# Antibody Fv edits against a deazaflavin-dependent nitroreductase

Target, a deazaflavin-dependent nitroreductase from Actinomycetota: MKKLLAYKTPNWSLKLMNAAHRAILKISGGKLLRTYGAMKILELTTTGRKSGQQHTILLSSPVQVGEKWLVVASKGGDPKHPAWYLNLAANPQVTFNPPGEPPVKALASTVTSPEERAELWPKVVKAFWQYAFYQYRTERQIPLVWLEPVKG

Starting antibody Fv: VH: EVQLVESGGGVVQPGGSLRLSCAASGFTSKNDAMHWVRQAPGKGLEWVSVILLVDGITYYADSVKGRFSISRDDSKNSLYLQMNSLRTEDTALYYCAKTIRRRSSSGDGKLKFEAVWGQGTTVTVSS VL: QSVLTQPPSASGTPGQRVTISCSGSSSNDGILTVNWYQQLPGTAPKLLIYSDDDRPSGVPDRFSGSKSGTSASLAISGLQSEDEADYYCAADLTFFSYVFGGGTKLTVL

Computed backbone of the complex, before any changes:
């Protein structure tokens, strides 16, 4: 039987963490786990790029500027992008919300400027040091995505 | 093969400073990481600090944060640890270590990590 | 204090199979790749197992590693007197807080 080694079975530990996190949110009514260390927790809903169906996932945001929330498409350092990132790259109109709050319509935009990334990445790592580790584990550049609420 | 040689250890008083060096021989990839690890007399291993060579990101154990600084000199293939405000509990054998990143042969895009260690340099902090 | 727990000691007789456990705390957040190090008296640590179960060149195949859940294990089959050493597990995936277990002193009786 194989190991807890992320590089050999990368998605099982992420699914386990999500399941445990959702169970704790259920017990606490969403209040106890609105943060994870220095990060804020959110639910992100994207439109499936193939199916057209809505998909909701729990994520952590290491950086917020004004009403914009930064999310990190790390997938624990998996060599492939997470599905939610591919979805929002195809359709940037998303919704997100802190747990227990109503969804807010938002526009997703990937950080493409090397200068902006150089400014943000140290803040991402300061909030959750494991992001540097996830980047080190993969050859893909892990996308940083702004979620900006839209008015109206 | 990669070899690591530490130097710069010695005896200092509490509150003093010391700079450790680690000379690396052999090929060094920007995908490698360099570490300092210490071992107090009769104790186990304690990680101290890391620097990722690709982007220079550094990190420190809580016990040394704010007092120690890791750096490198790529032209000399060398790693440094500047130790300030030393305490008696910093007394240890200090090892330099290098994590070598490898691509898996399976073609699945996964990476593997080997490590090599130096022989250590002794730091003693006592009055 | 280490977040990886090892028994402080283990023992066996020559020829036996000995296992040394390494357990992560339930508060560990990352995906852990476990390395094992052998430290003979008066020497630097030597990498024995990396990426949970891979052996570097020159390490005999009687050393093996495994991981299940939040727990990892080093197995030494065909125990020999020169295997008497301290053994450390380490979480390779925590480069910023490279975590060692407390070490296991293996005695060969």
């Amino acid at each position: 039987m194989k190991k807890l080694l992320a590089y050999k079975t990368p998605n099982w530990s992420l699914k386990l963490m999500n399941a445990a996190h959702r169970a704790i949110l259920k017990i606490s009514g969403g209040k106890l786990l609105r943060t994870y260390g220095a990060m804020k927790i959110l639910e992100l809903t994207t439109t499936g790029r193939k199916s057209g169906q809505q998909h909701t996932i729990l994520l952590s945001s290491p950086v917020q500027v004004g009403e914009k929330w930064l999310v990190v498409a790390s997938k624990g350092g998996d060599p492939k992008h997470p599905a939610w990132y591919l979805n929002l790259a195809a359709n940037p109109q998303v919704t997100f919300n802190p747990p227990g709050e109503p969804p807010v319509k938002a526009l997703a935009s990937t950080v493409t400027s090397p200068e902006e990334r150089a400014e943000l990445w140290p803040k991402v790592v300061k909030a959750f040091w494991q992001y540097a580790f996830y980047q080190y584990r993969t050859e893909r550049q892990i996308p940083l995505v702004w979620l900006e609420p839209v008015k109206g | 093969e990669v070899q690591l040689v530490e130097s710069g250890g010695g005896v200092v008083q509490p509150g003093g400073s010391l700079r450790l060096s680690c000379a690396a021989s052999g090929f060094t990839s920007k995908n490698d990481a360099m570490h300092w690890v210490r071992q107090a007399p009769g104790k186990g291993l304690e990680w101290v600090s890391v620097i990722l060579l690709v982007d220079g990101i550094t990190y420190y154990a809580d016990s040394v944060k704010g007092r120690f600084s890791i750096s490198r000199d790529d032209s000399k293939n060398s790693l440094y640890l500047q130790m300030n405000s030393l305490r008696t509990e910093d007394t240890a054998l200090y090892y330099c270590a290098k994590t070598i990143r490898r691509r898996s042969s399976s073609g699945d895009g996964k990476l593997k990590f080997e490590a090599v260690w130096g022989q250590g340099t002794t730091v003693t902090v006592s009055s | 204090q280490s977040v990886l727990t090892q028994p402080p000691s283990a023992s066996g007789t020559p020829g036996q199979r000995v296992t040394i456990s390494c357990s992560g705390s339930s508060s560990n957040d990352g995906i852990l790749t476990v390395n094992w190090y052998q430290q003979l008296p008066g020497t630097a640590p030597k990498l024995l197992i990396y990426s949970d179960d891979d052996r570097p060149s020159g390490v005999p195949d009687r050393f093996s590693g495994s991981k299940s859940g939040t727990s990892a294990s080093l197995a030494i089959s065909g125990l020999q007197s020169e295997d008497e050493a301290d053994y450390y597990c380490a979480a390779d995936l925590t480069f910023f807080s490279y975590v060692f277990g407390g070490g296991t002193k293996l005695t060969v009786l």

The starting Fv lay against a largely hydrophobic helical surface, including the target's Val125, Trp129, Ala132, Phe133 and Tyr136, with charged Arg137 and Glu139 alongside. All structures and outcomes here were computed, and none was measured.

Binder residues are marked heavy or light and numbered sequentially along each chain; unmarked residues belong to the target. Each candidate was compared with the reference, the best design up to that point.

## Heavy Y59F and light D92M

This candidate scored below the starting design. Heavy Tyr59, in CDR-H2, had packed on Trp129, while light Asp92, in CDR-L3, had no steady contact. The edited complex could not be modelled confidently, leaving the decline unexplained.

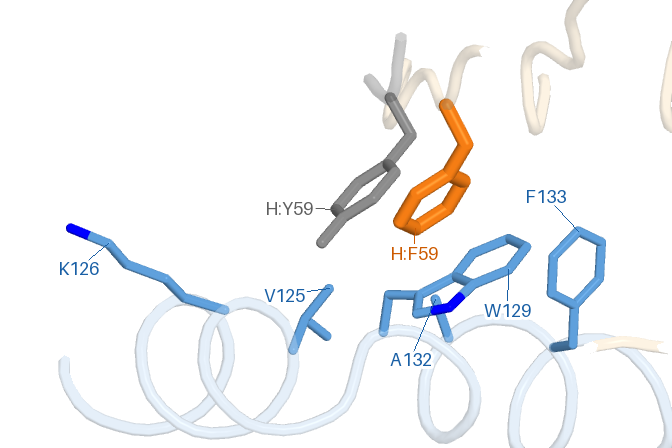
Heavy Y59F near Trp129 and Phe133, with the old side chain gray, the new one orange and target residues blue. Throughout, dashed lines are the polar contacts of just the one model drawn; the text goes by what most predictions agree on, which may be fewer bonds.

## Heavy Y59F and light S97P

The calculation favored this pair, which became the reference. In a different pose, heavy Phe59 reached Ala132 and Phe133 as well as Trp129. Light Pro97, replacing a CDR-L3 serine without steady contacts, packed on Trp129 and Phe133. Both edits removed a hydroxyl, which plausibly suited this nonpolar patch.

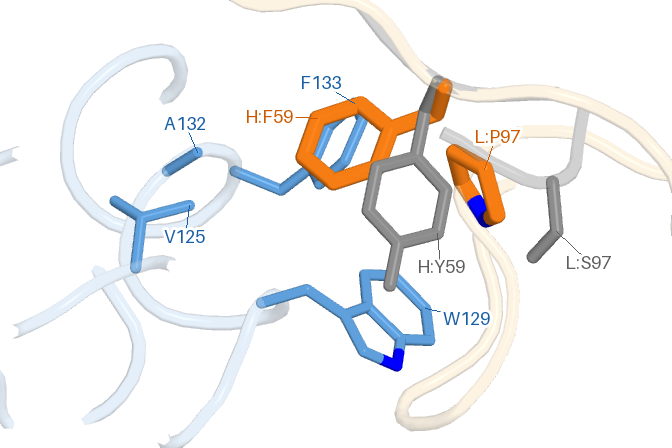
Heavy Y59F and light S97P near Trp129 and Phe133, with the old binder laid onto the new pose.

## Heavy F59M and light F95V

These edits scored about level with the reference and were not kept. Heavy Met59 held Trp129 and Phe133 but lost Ala132, and light 95 only grazed the target with either side chain. As the pose shifted, packing gained by light Thr94 and Phe96 may have offset losses at light Leu32 and Pro97.

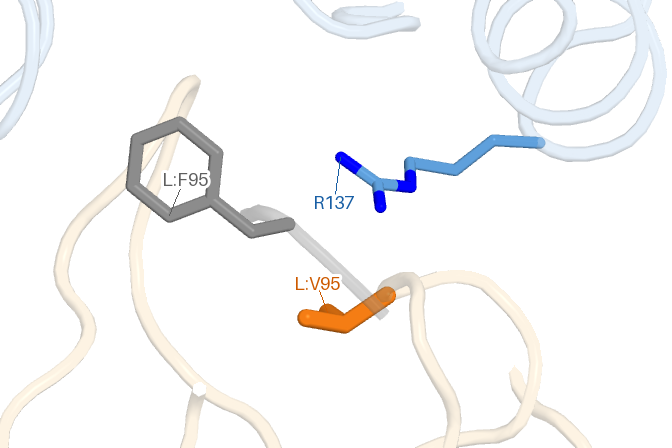
Light F95V near Arg137, with the old binder laid onto the new pose.

## Light D92M and light F96S

This pair was expected to enhance affinity and was carried forward. Light Asp92 had formed a salt bridge with Arg137 in the reference; methionine instead packed on Arg137 and Phe133, perhaps a better match for that aromatic neighborhood. Light Ser96 gave up only a glancing contact with Trp129. D92M had fared differently in the first candidate, so context apparently mattered.

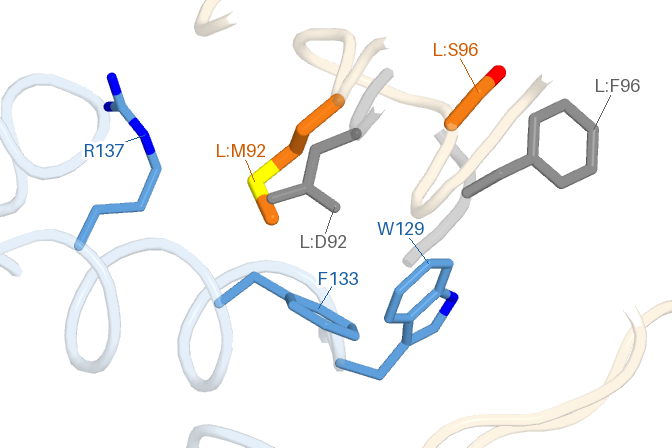
Light D92M and F96S near Trp129, Phe133 and Arg137.

## Heavy N31W and heavy A33W

The two CDR-H1 tryptophans scored above the reference and were adopted. Both positions lost backbone hydrogen bonds with Tyr136, which heavy Trp31 merely brushed. Heavy Trp33, however, spanned Trp129 and Tyr136, where alanine had reached only Tyr136. That broader aromatic packing may have helped, though the shifted pose also let heavy Asp55 hydrogen-bond to Trp121.

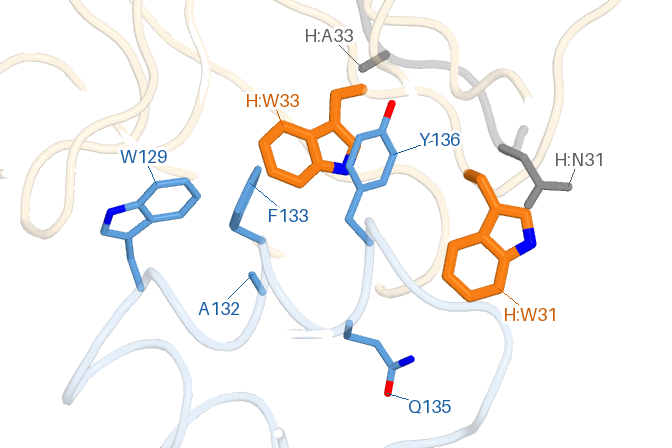
Heavy A33W and N31W near Trp129, Phe133 and Tyr136.

## Heavy D55E and light T94D

The calculation disfavored this candidate. Heavy Glu55, in CDR-H2, kept the hydrogen bond to Trp121 and added packing. Light Thr94 had packed on Phe128 and Gln130 and made a backbone hydrogen bond with Trp129, whereas aspartate only skimmed them here. That looser CDR-L3 contact was a possible cause.

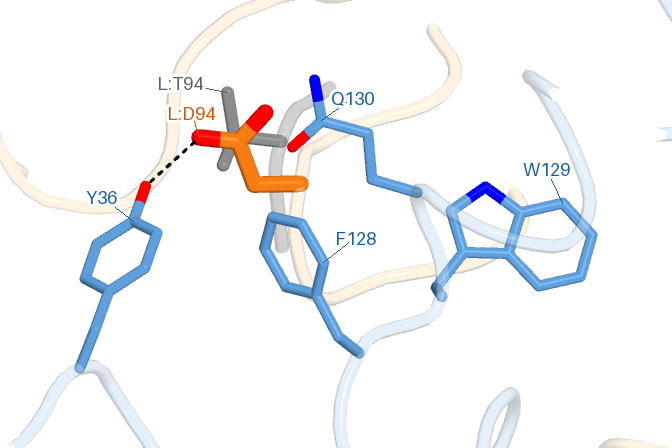
Light T94D near Phe128, Trp129 and Gln130.

## Heavy W33T and heavy R102Y

A large reduction in affinity was expected from these edits. Heavy Thr33 retained Tyr136 but lost Trp129, and in the shifted pose light Leu32 lost Trp129 and Phe133. Heavy 102, in CDR-H3, had no steady contact before or after, making the missing indole the likelier explanation, although it was not isolated.

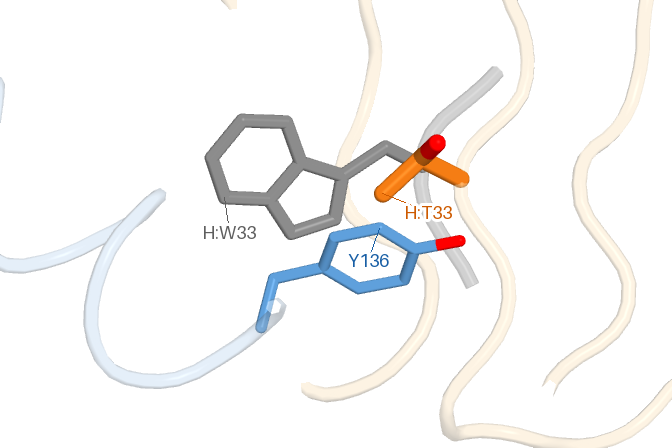
Heavy W33T near Tyr136, with the old binder laid onto the new pose.

## Heavy I57N, light T33Y and light L93D

This combination scored far below the reference. Heavy Asn57, in CDR-H2, lost isoleucine's packing on Pro122 and Val125. Light 33, in CDR-L1, left Phe133, and light 93 lost its backbone hydrogen bond with Trp129. Both hydrogen-bonded to Arg137 in a different pose, apparently a poor substitute for the hydrophobic face.

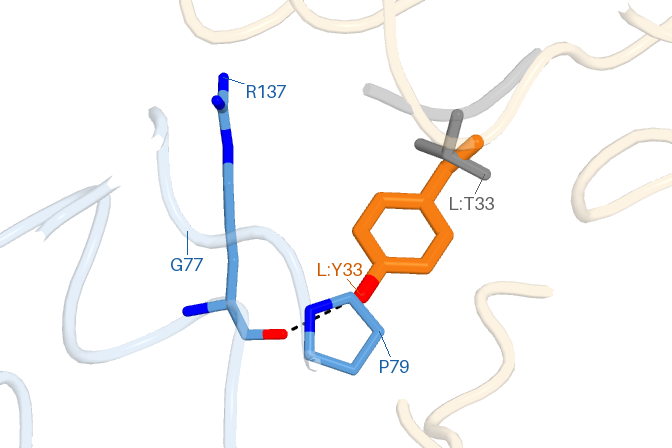
Light T33Y near Pro79 and Arg137, with the old binder laid onto the new pose.

## Heavy L111Y and light L32F

These larger side chains were strongly disfavored by the calculation. Heavy Tyr111, in CDR-H3, extended from Arg137 to Thr138 and Glu139, while light Phe32, in CDR-L1, added Tyr134 to leucine's contacts. The pose shifted and heavy Asp55 lost its bond to Trp121, but the contacts did not readily explain so large a drop.

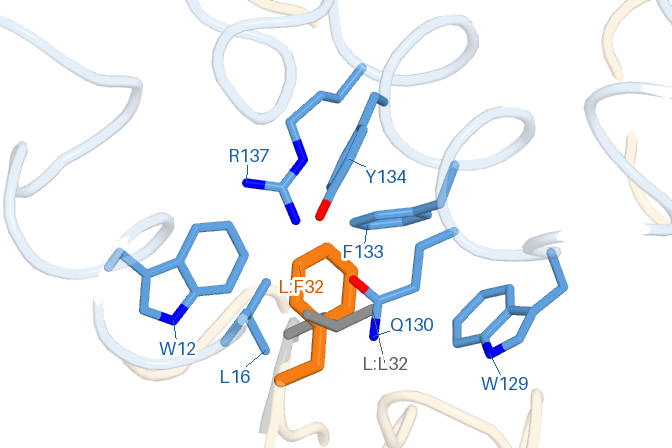
Light L32F near Trp129, Phe133 and Tyr134, with the old binder laid onto the new pose.

## Light T94I and light F95Y

Affinity was expected to fall with this pair. Light Ile94 preserved threonine's contacts, but light Tyr95 lost phenylalanine's packing on Tyr36 and Phe128 as the pose shifted. That loss may have mattered because nothing was gained at light 94 in return.

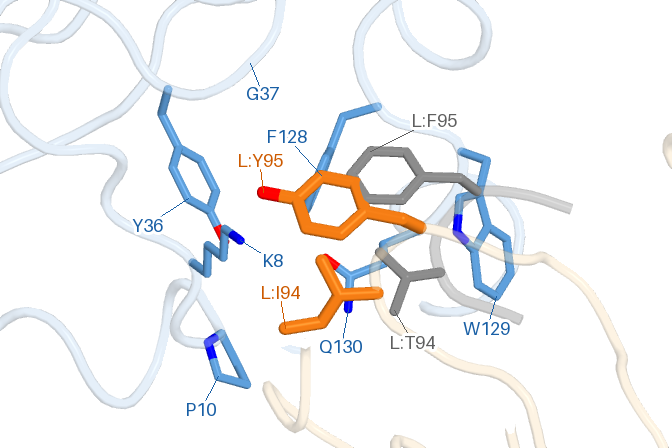
Light T94I and F95Y near Tyr36, Phe128 and Trp129.

## Heavy W31K, light T94D and light F95S

This candidate scored above the reference and replaced it. Heavy Lys31, like tryptophan, only brushed Tyr136. Light Ser95 surrendered the packing on Tyr36 and Phe128, but light Asp94 kept the backbone hydrogen bond with Trp129 and added hydrogen bonds with Gln130. Heavy Trp33 also gained Ala132 and Phe133. Aspartate had engaged poorly beside light Phe95, so a smaller neighbor may have let it settle.

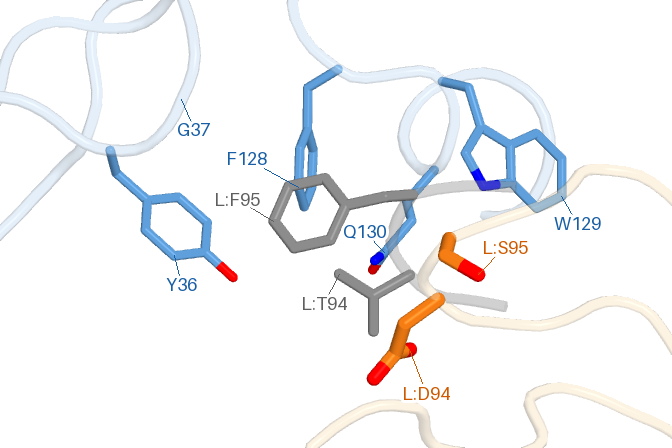
Light T94D and F95S near Phe128, Trp129 and Gln130.

## Heavy I100L, heavy D108E and light L32V

These conservative edits were disfavored by the calculation. Both CDR-H3 positions were marginal: heavy 100 still grazed Tyr136, and heavy 108 lost a faint contact with Pro79. The shorter light Val32 no longer reached Trp129, a plausible cause, and light Asp94 stopped packing on Gln130.

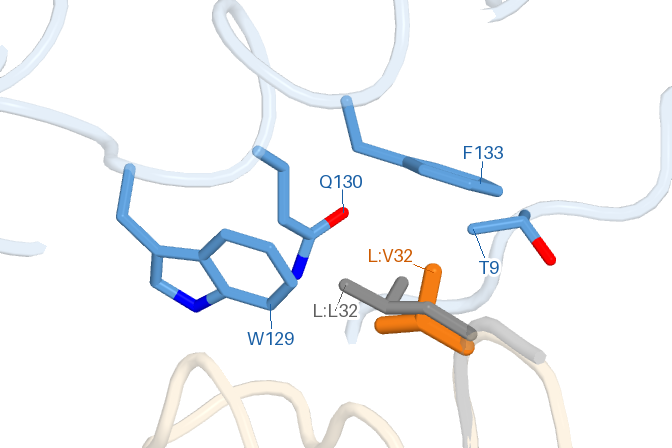
Light L32V near Trp129, Gln130 and Phe133, with the old binder laid onto the new pose.

## Heavy I57N and light T33F

The pair was expected to reduce affinity sharply. Heavy Asn57 still met Val125, though with a polar amide, and light Phe33 still met Phe133. The pose shifted, however, and light Leu93 and Asp94 lost their backbone hydrogen bonds with Trp129, suggesting that CDR-L3 had been unseated.

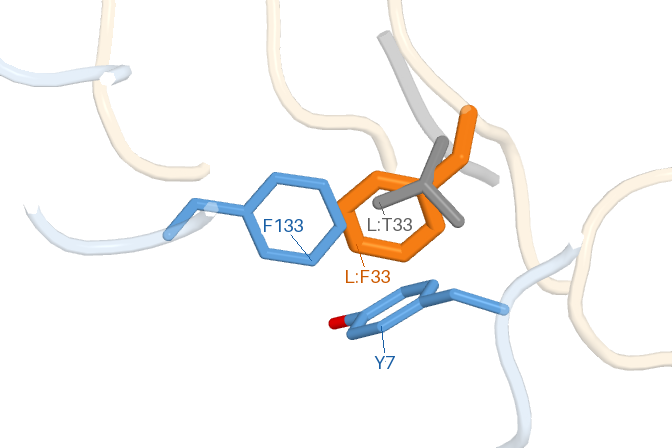
Light T33F near Tyr7 and Phe133, with the old binder laid onto the new pose.

## Heavy D55E and light L93D

This candidate fell far below the reference in score. Heavy Glu55 again bonded to and packed on Trp121, but light Asp93 lost the backbone hydrogen bond with Trp129. In the shifted pose, light Leu32 lost Trp129 and heavy Phe59 lost Val125. Because the missing bond involved backbone, leucine may have served to shape the loop.

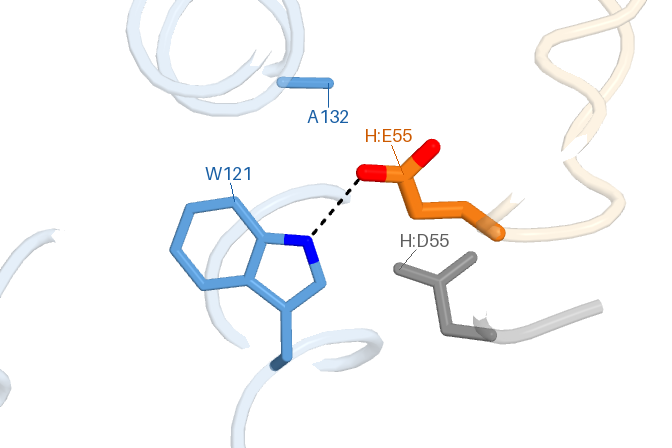
Heavy D55E near Trp121 and Ala132.

## Heavy I57N and light L93D

The calculation heavily disfavored this pairing. Heavy Asn57 stayed on Val125, but the pose shifted, light Asp93 again lost the backbone bond, and both heavy Trp33 and light Leu32 came off Trp129. Every candidate containing either edit scored far lower, although neither was tried alone.

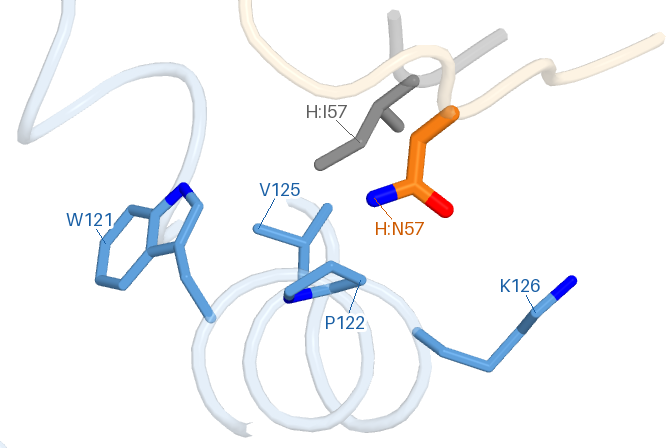
Heavy I57N near Pro122 and Val125.

## The final design

The best design came from the candidate with heavy W31K, light T94D and light F95S. It scored far above the start, with a confidently predicted interface. Altogether it carried heavy N31K, A33W and Y59F, and light D92M, T94D, F95S, F96S and S97P.

Final Fv: VH: EVQLVESGGGVVQPGGSLRLSCAASGFTSKKDWMHWVRQAPGKGLEWVSVILLVDGITFYADSVKGRFSISRDDSKNSLYLQMNSLRTEDTALYYCAKTIRRRSSSGDGKLKFEAVWGQGTTVTVSS VL: QSVLTQPPSASGTPGQRVTISCSGSSSNDGILTVNWYQQLPGTAPKLLIYSDDDRPSGVPDRFSGSKSGTSASLAISGLQSEDEADYYCAAMLDSSPYVFGGGTKLTVL

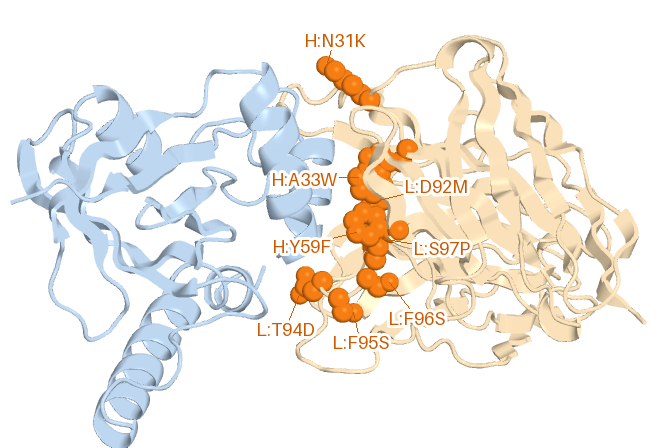
The final complex, with the target pale blue, the binder pale orange and side chains differing from the start as orange spheres.

## What this target wants

The predictions favored nonpolar packing around Trp129, Phe133 and Tyr136. That meant a large aromatic at heavy 33, phenylalanine or possibly methionine at heavy 59, and light Leu32, Met92 and Pro97. Heavy Ile57 covered Val125, and the unedited heavy Phe113 lay across Phe133, Tyr136 and Arg137.

Polar contacts bordered this core. The favored design hydrogen-bonded to Trp129 through light Leu93 and Asp94, to Gln130 through light Asp94 with serine beside it, and to Trp121 through heavy Asp55. Heavy Arg101 bonded to the Tyr136 backbone, and heavy Arg103 paired with Glu139.

The calculation disfavored candidates with threonine at heavy 33, glutamate at heavy 55, asparagine at heavy 57, tyrosine at heavy 111, aspartate at light 93, aromatics at light 33, or a resized light 32. Because edits always came in groups, these preferences remain inferences. Overall, the predictions favored keeping Trp129 both packed and hydrogen-bonded over adding bulk around it.